# Mutating a minibinder against lipoate-protein ligase

The target is a lipoate-protein ligase from an unclassified Arthrobacter.

Target sequence: MTSSMAFEQPDPLLHGEYKVHGGKLVVVDLDVVDGQFAHVSLSGDFFLEPDEALQDINRALTGLPESSTPAEISAAVSAALPADAVLFGFSADAVAVAVRRALSKASGGRTTSGRSSRRRSFPPTSM

Starting binder sequence: PITIILKLGAKLTEEQLEEILDIAKEVVKEYGYSMRNVALVISRGGPWTKEAVVKQVKEALSR

A model of the two together, with the target as the first chain:
């Protein structure tokens, strides 16, 4: 009956960016749930090959403790990648930097979601 | 973020990857998005062409 049965899942709350010197921009969005990384999303002006490498990175990061060091994050990413993976314009280390930046800023470094604090998804009825 | 999966040929050179990236960036900007909202992933497939890259990026951004 309701026309909005789809739940509104907001974007991950934590956002980190790292412009690799001589390379490309790496962007990581994620949440921390029960002290662990969750809902990891990688973006930027780089390439990944093959297509499963993107999900391999996201899965490698999911479940890591929020206290993970850059070295631990980089190692997890590297270990999860297919042997023939190509990371064009970035690296596992770059991902680790972006992740740690997301955690340092606690979404405070990205304020564009401030407009959504008006609860744009709070239309005629509230749940 | 929007994941754009490009079904292109295997064994692309670094020069071809840079060219593909430049093409994709122009289409992404044309649609009003930032590369901060995009992940570009290459899936192995047939030969690539500039037209195929443009078409696939546009299709992904239109969904």
């Amino acid at each position: 009956m309701t026309s909005s049965m789809a739940f509104e899942q907001p974007d991950p709350l934590l956002h980190g960016e790292y412009k690799v010197h001589g390379g490309k921009l790496v962007v990581v969005d994620l949440d921390v749930v029960d002290g662990q990384f969750a809902h990891v999303s990688l973006s930027g002006d780089f390439f990944l090959e093959p297509d499963e490498a993107l999900q391999d990175i996201n899965r490698a990061l999911t479940g890591l403790p929020e206290s993970s060091t850059p070295a631990e994050i980089s190692a997890a990413v590297s270990a999860a990648l297919p042997a023939d993976a190509v990371l064009f314009g970035f690296s596992a280390d770059a991902v680790a930097v972006a992740v740690r930046r997301a955690l340092s800023k606690a979404s405070g470094g990205r304020t564009t979601s401030g407009r959504s604090s008006r609860r744009r998804s709070f239309p005629p009825t509230s749940m | 973020p929007i994941t754009i999966i490009l079904k292109l040929g295997a064994k692309l050179t670094e020069e071809q990857l840079e060219e593909i990236l430049d093409i994709a960036k122009e289409v992404v900007k044309e649609y009003g998005y930032s590369m901060r909202n995009v992940a570009l992933v290459i899936s192995r497939g047939g030969p690539w062409t500039k037209e195929a890259v443009v078409k696939q990026v546009k299709e992904a951004l239109s969904r």

All structures and binding effects described here are computed predictions, not laboratory measurements.

## Step 1: L17Q, K25R and S43T

With L17Q, K25R and S43T, predicted affinity decreases relative to the starting binder, which serves as the reference. In the binder's first helix, L17 originally rests against target F47 and F88, and K25 forms a salt bridge with target D45. Binder S43, on the second strand, touches target D51. The variant has no reliable bound structure. A polar glutamine may suit the aromatic rings poorly, but any of the mutations could be responsible.

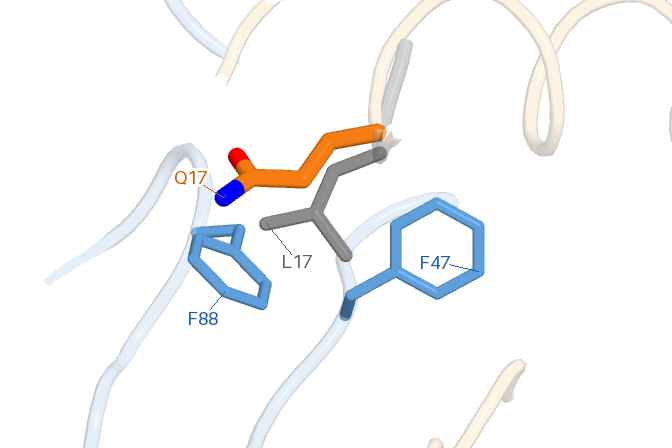
L17Q near target F47 and F88, with the old side chain in gray, the new one in orange and target residues in blue. In every panel, a dashed line is a polar contact in that particular model; the text follows the consensus of the predictions, so the two can differ.

## Step 2: R36K, A39Y and I42M

Combining R36K, A39Y and I42M decreases predicted affinity. In the reference, loop residue R36 forms a salt bridge with target E17 and a backbone hydrogen bond to target S43. On the second strand, A39 only grazes the target, while I42 makes backbone hydrogen bonds with target L48 and D51. Lysine might weaken the charge pair, or tyrosine might crowd the strand, but the variant's placement is too uncertain to tell.

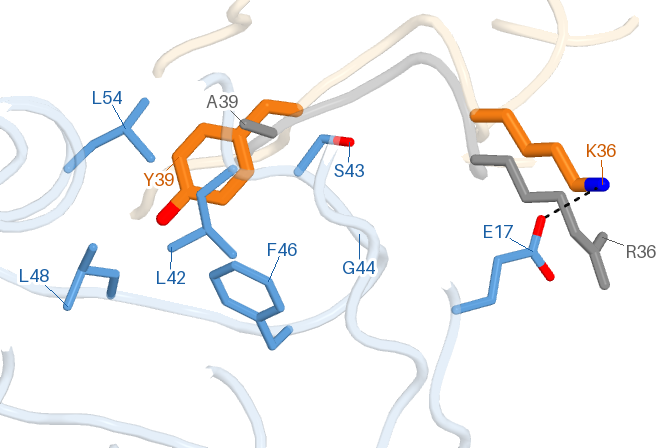
R36K and A39Y among target residues including E17, S43, F46 and L54.

## Step 3: L17I

L17I alone decreases predicted affinity. The leucine contacts target F47 and F88, and no dependable arrangement emerges for its replacement. Isoleucine is equally large and also hydrophobic, but it branches closer to the backbone, which may fit the helix or the neighboring rings less well.

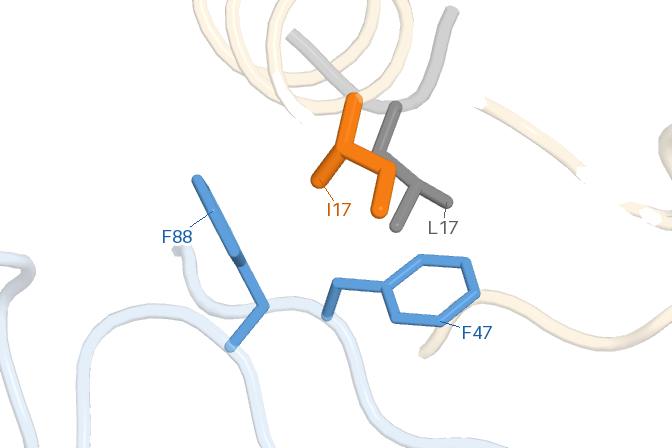
L17I beside target F47 and F88.

## Step 4: L21F

Predicted affinity decreases with L21F. One helical turn beyond position 17, the binder's L21 nestles against target K24, D45 and F47. A rigid phenyl ring may be too bulky for this space, although the variant's contacts cannot be assigned with confidence.

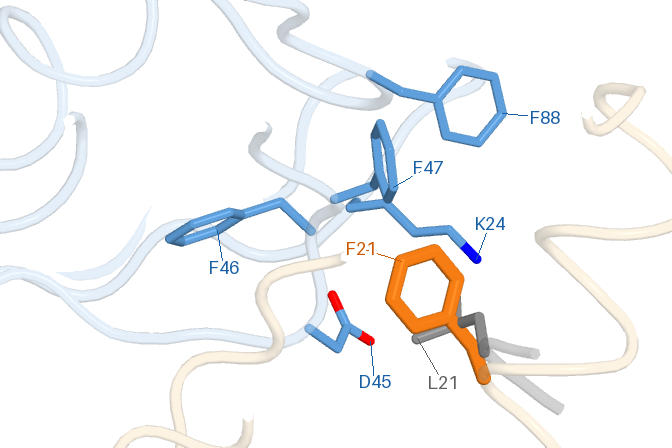
L21F with target K24, D45, F46, F47 and F88.

## Step 5: A39G and R44W

Together, A39G and R44W decrease predicted affinity. Both lie on the binder's second strand, where A39 brushes the target and R44 forms a salt bridge with target D84. How the variant docks is unresolved. Tryptophan cannot keep that charge pair and glycine may loosen the strand, so either could contribute.

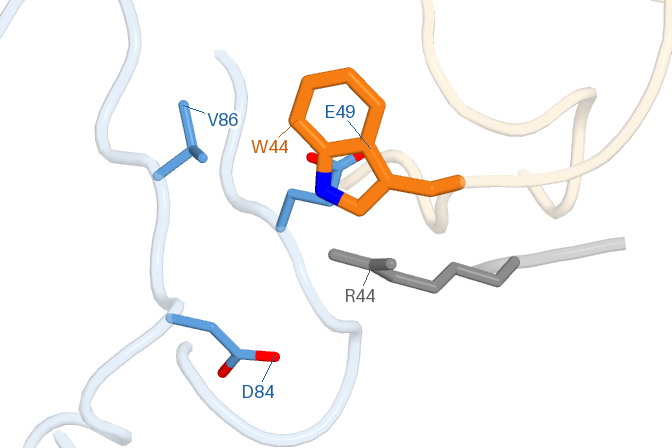
R44W near target E49, D84 and V86, with the variant overlaid on the earlier design's pose.

## Step 6: L21F and K25N

Pairing L21F with K25N decreases predicted affinity. Asparagine is short and neutral, so it cannot reproduce the salt bridge between binder K25 and target D45. However, L21F is already unfavorable alone, and with no trustworthy bound structure, the effect of K25N remains unknown.

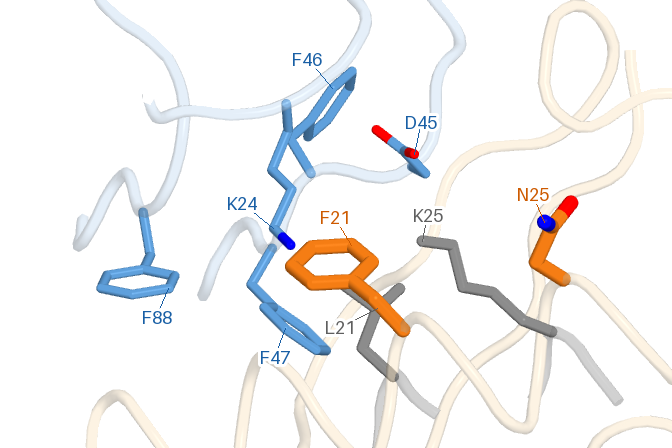
L21F and K25N near target K24, D45, F47 and F88.

## Step 7: R44H

R44H leaves predicted affinity essentially unchanged, so the starting binder remains the reference. The salt bridge to target D84 disappears, and histidine instead touches and hydrogen-bonds to target E49. The new interaction may offset the old one, or the bridge may contribute little in the first place.

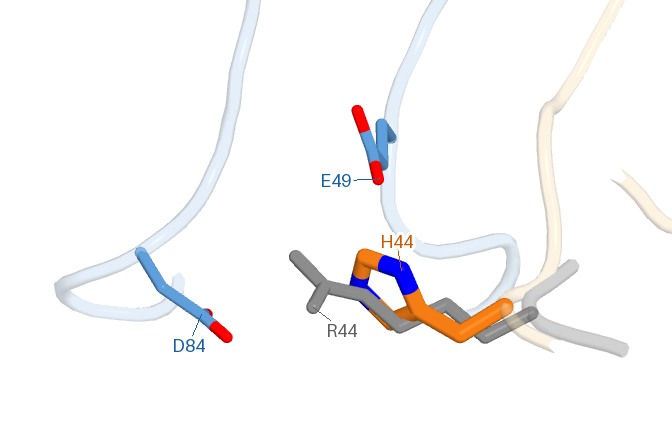
R44H with target E49 and D84.

## Step 8: T3I and I42R

With T3I and I42R, predicted affinity increases, and this variant becomes the reference. On the binder's first strand, I3 meets target L54 as threonine did, now with a wholly nonpolar side chain. Binder R42 keeps the backbone hydrogen bonds to target L48 and D51 and the contacts with target F47 and E49, while adding a salt bridge to that glutamate. Elsewhere, binder L21 gains contact with target F88, and binder L40 loses contact with target F47.

Arginine plausibly fits because its hydrocarbon stem can lie against a ring while its charged tip reaches an acid. Neither mutation is tested alone, so the credit cannot be divided.

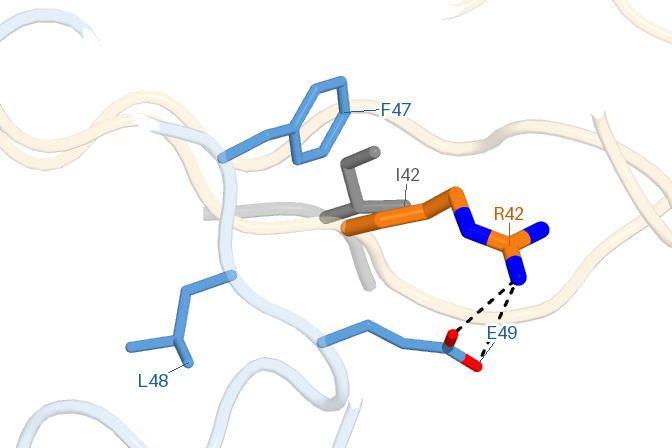
I42R beside target F47, L48 and E49.

## Step 9: E14P, L40F and S43R

E14P, L40F and S43R together increase predicted affinity, and all are carried forward. Binder F40 preserves the backbone hydrogen bond to target L48 and reaches target D45 and F47. Binder R43 turns a marginal contact with target D51 into a salt bridge. Meanwhile, binder P14 only skims target F88, where glutamate made fuller contact, and binder L21 loses touch with target K24. The gains along the strand may outweigh these losses in the helix.

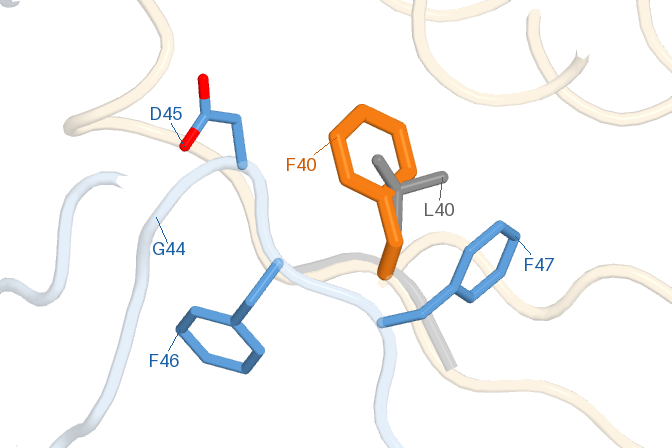
L40F near target G44, D45, F46 and F47, with the old binder overlaid on the new pose.

## Step 10: F40L

The reversion F40L makes little difference to predicted affinity, and the reference keeps F40. Leucine retains the backbone bond to target L48 and contact with target F47, but not with target D45. Binder L6 also loses target F47, while binder P1 and L21 regain target S41 and K24, respectively. This suggests that the previous gain owes more to S43R, E14P or both than to the phenyl ring.

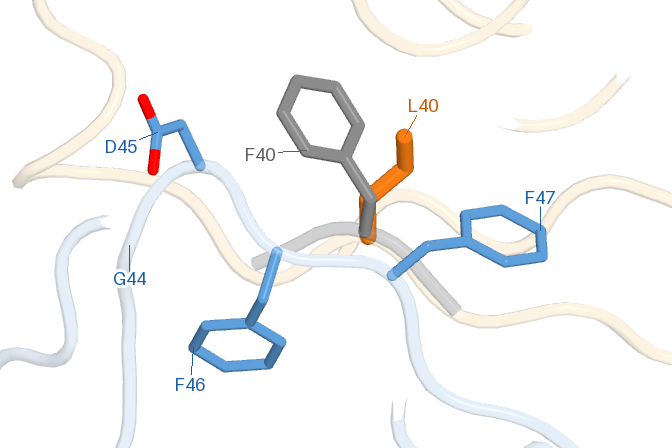
F40L beside target G44, D45, F46 and F47.

## Step 11: E18Y, R36I and V38I

Predicted affinity decreases sharply with E18Y, R36I and V38I. In the reference, helix residue E18 forms a salt bridge with target K24, loop residue R36 forms one with target E17, and the backbone of strand residue V38 bonds to target G44. No credible docking is found for the variant. Removing both charge pairs is a plausible cause, though the extra bulk at binder position 38 may also matter.

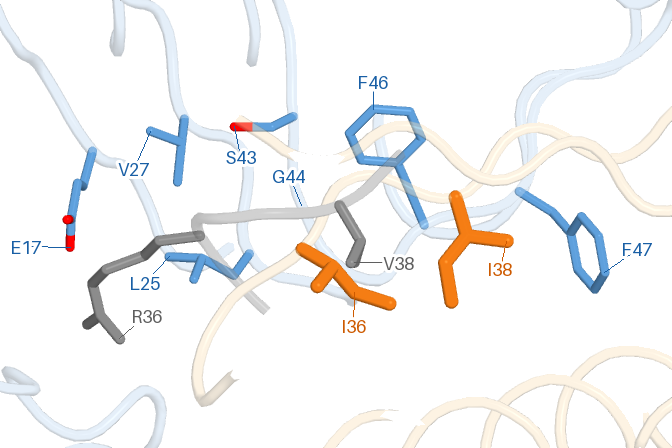
R36I and V38I near target E17, L25, V27 and G44, with the variant overlaid on the earlier design's pose.

## Step 12: P1E

P1E decreases predicted affinity. At the binder's N-terminus, proline sits against target S43, whereas glutamate gives up that contact and hydrogen-bonds to target S41. A hydrogen bond at a chain end usually competes with water, so it may not repay the loss of a compact, rigid residue.

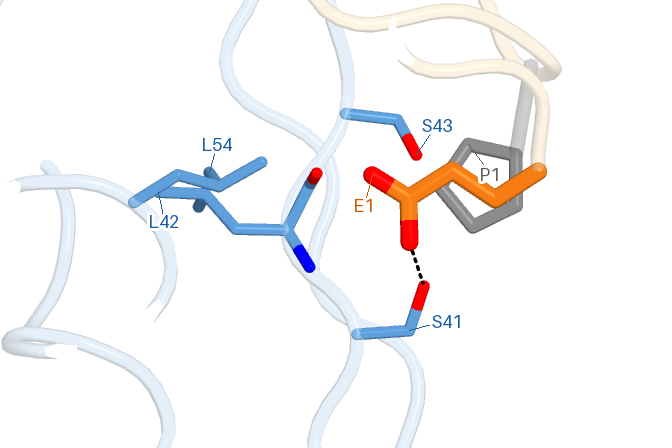
P1E with target S41, L42, S43 and L54.

## Step 13: M35E

M35E increases predicted affinity and enters the reference. This binder loop residue keeps its backbone hydrogen bond to target G44 and its contact with target D45, and now also touches target L25. That addition may help, but the glutamate also brings a negative charge close to target D45, which should be unfavorable. The contacts do not fully explain the result.

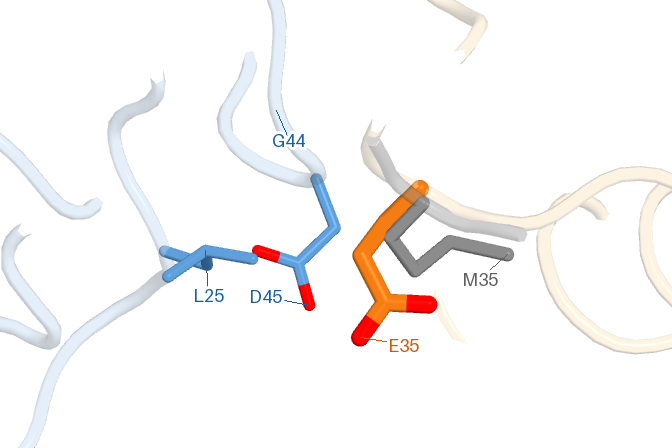
M35E near target L25, G44 and D45.

## Step 14: L17K

Predicted affinity increases with L17K, giving a new reference. Lysine maintains leucine's contacts with target F47 and F88 and adds a salt bridge to target E49. Nearby, binder L21 regains contact with target K24 and D45.

Lysine's unbranched carbon chain can apparently cover the rings while delivering a positive charge to the acid beside them. Neither isoleucine nor glutamine, tried here in the starting binder, offers that combination.

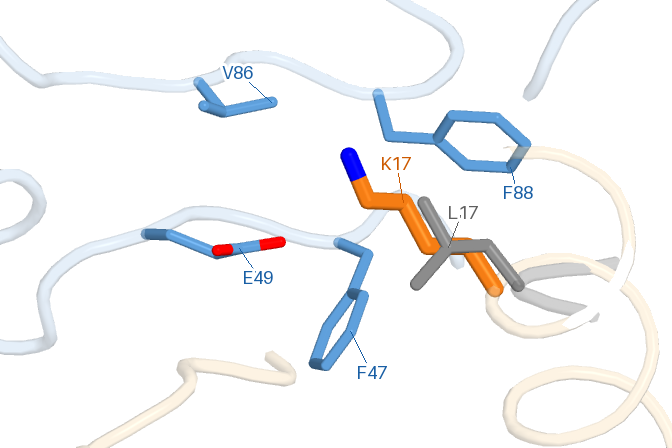
L17K among target F47, E49, V86 and F88.

## Step 15: P1K

Introducing P1K decreases predicted affinity. Yet lysine forms a salt bridge with target D29, touches target S41 and S43, and hydrogen-bonds to the latter, so the contacts do not account for the outcome. Since both a negative and a positive replacement fare worse, proline's rigidity may matter more here than added polar interactions.

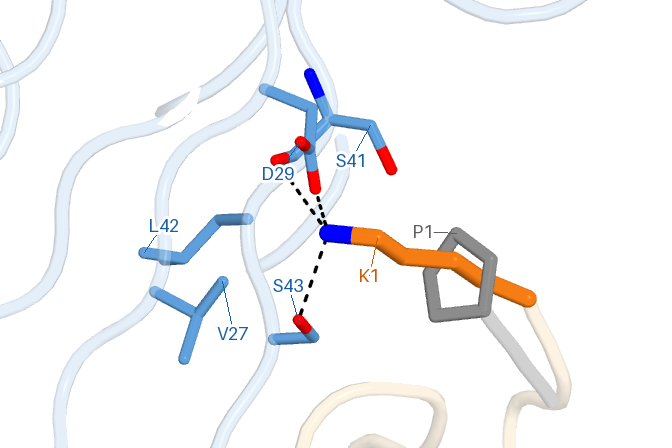
P1K near target V27, D29, S41 and S43.

## Step 16: A52S

A52S increases predicted affinity and is kept in the reference. The position lies in the binder's second helix, and neither residue makes lasting contact with the target. Elsewhere, binder L8 recovers a contact with target F47 that was lost with L17K, while binder L21 loses target K24 and D45. A subtle change in the binder's fold or seating is possible, but no direct explanation is evident.

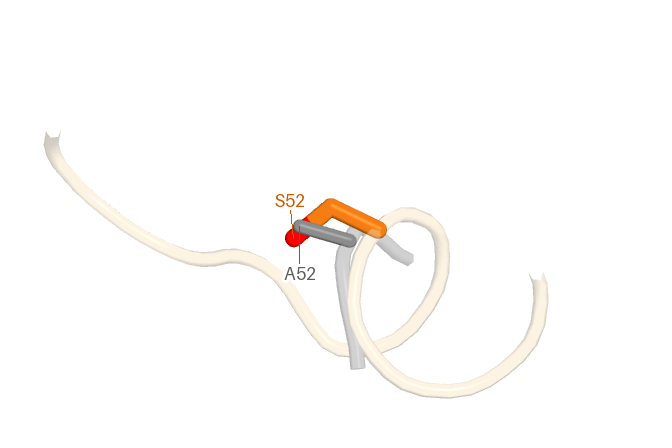
A52S, with no target residue close enough to be drawn.

## Step 17: L6F

With L6F, predicted affinity decreases. On the binder's first strand, both leucine and phenylalanine contact target F47. The variant even adds contacts, between binder L12 and target F47 and between binder L21 and target K24 and D45. These do not explain the decrease, though the larger ring might strain the binder's own packing.

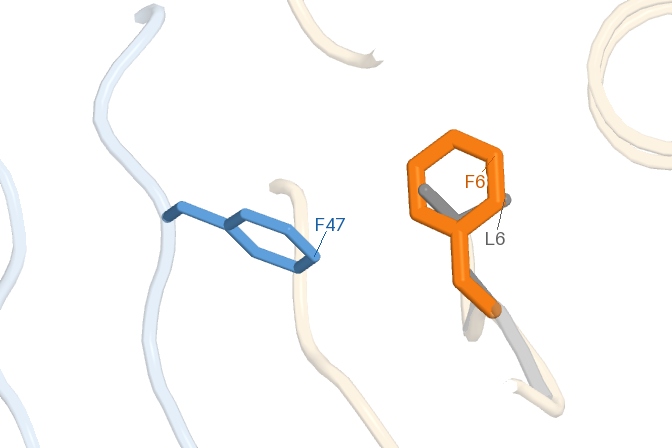
L6F beside target F47.

## Step 18: E35Q and A39V

E35Q with A39V produces a large decrease in predicted affinity, and the reference stands. Binder Q35 still touches target D45 but lacks the backbone hydrogen bond to target G44 that both methionine and glutamate made. Binder V39 reaches target F46 as well as L54, and binder L12 gains target F47.

Removing the like-charge pairing is evidently not enough to compensate. Valine may push the strand and adjoining loop out of alignment, but the effects of the two mutations cannot be separated.

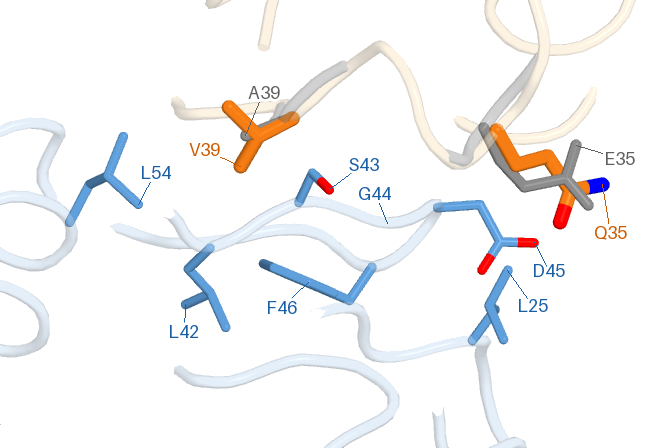
E35Q and A39V among target residues including G44, D45, F46 and L54.

## The resulting design

The best design is the reference from step 16, carrying T3I, E14P, L17K, M35E, L40F, I42R, S43R and A52S. Its predicted affinity is far higher than that of the starting binder, and its interface is modelled with confidence.

Final binder sequence: PIIIILKLGAKLTPEQKEEILDIAKEVVKEYGYSERNVAFVRRRGGPWTKESVVKQVKEALSR

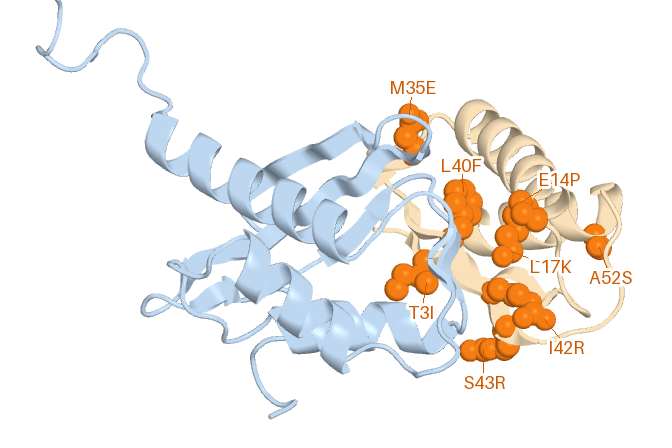
The whole final complex, with the target in pale blue, the binder in pale orange and side chains that differ from the start as orange spheres.

## What this target wants from a binder

The predictions favor a binder whose backbone pairs with the target segment from G44 to D51. Binder positions 35 and 38 hydrogen-bond to target G44, position 40 to target L48, and position 42 to target L48 and D51.

Target F47 is the hydrophobic center, surrounded by binder L6, L8, K17, L21, F40 and R42. Leucine is preferred to phenylalanine at binder positions 6 and 21, while either serves at 40. Target F88 is covered by binder K17, E18 and L21, and target L54 by the aliphatic I3, A39 and V41 of the binder.

Around this center, the favored designs place long, positive side chains near target acids: binder K17 and R42 pair with target E49, and binder R43 with target D51. Of these, only K17 is supported by a single mutation. They also retain the original salt bridges from binder E18, K25 and R36 to target K24, D45 and E17, respectively. Binder position 44 accepts arginine or histidine, and binder P1, E35 and S52 are favored for reasons the contacts leave unclear.

The predictions argue against isoleucine at binder position 17 and against glutamate or lysine at position 1. More tentatively, since the evidence comes from combined mutations, they also discourage replacing binder R36 or A39. Added contacts alone are a poor guide: the favored changes all preserve the backbone pairing and keep target F47 covered.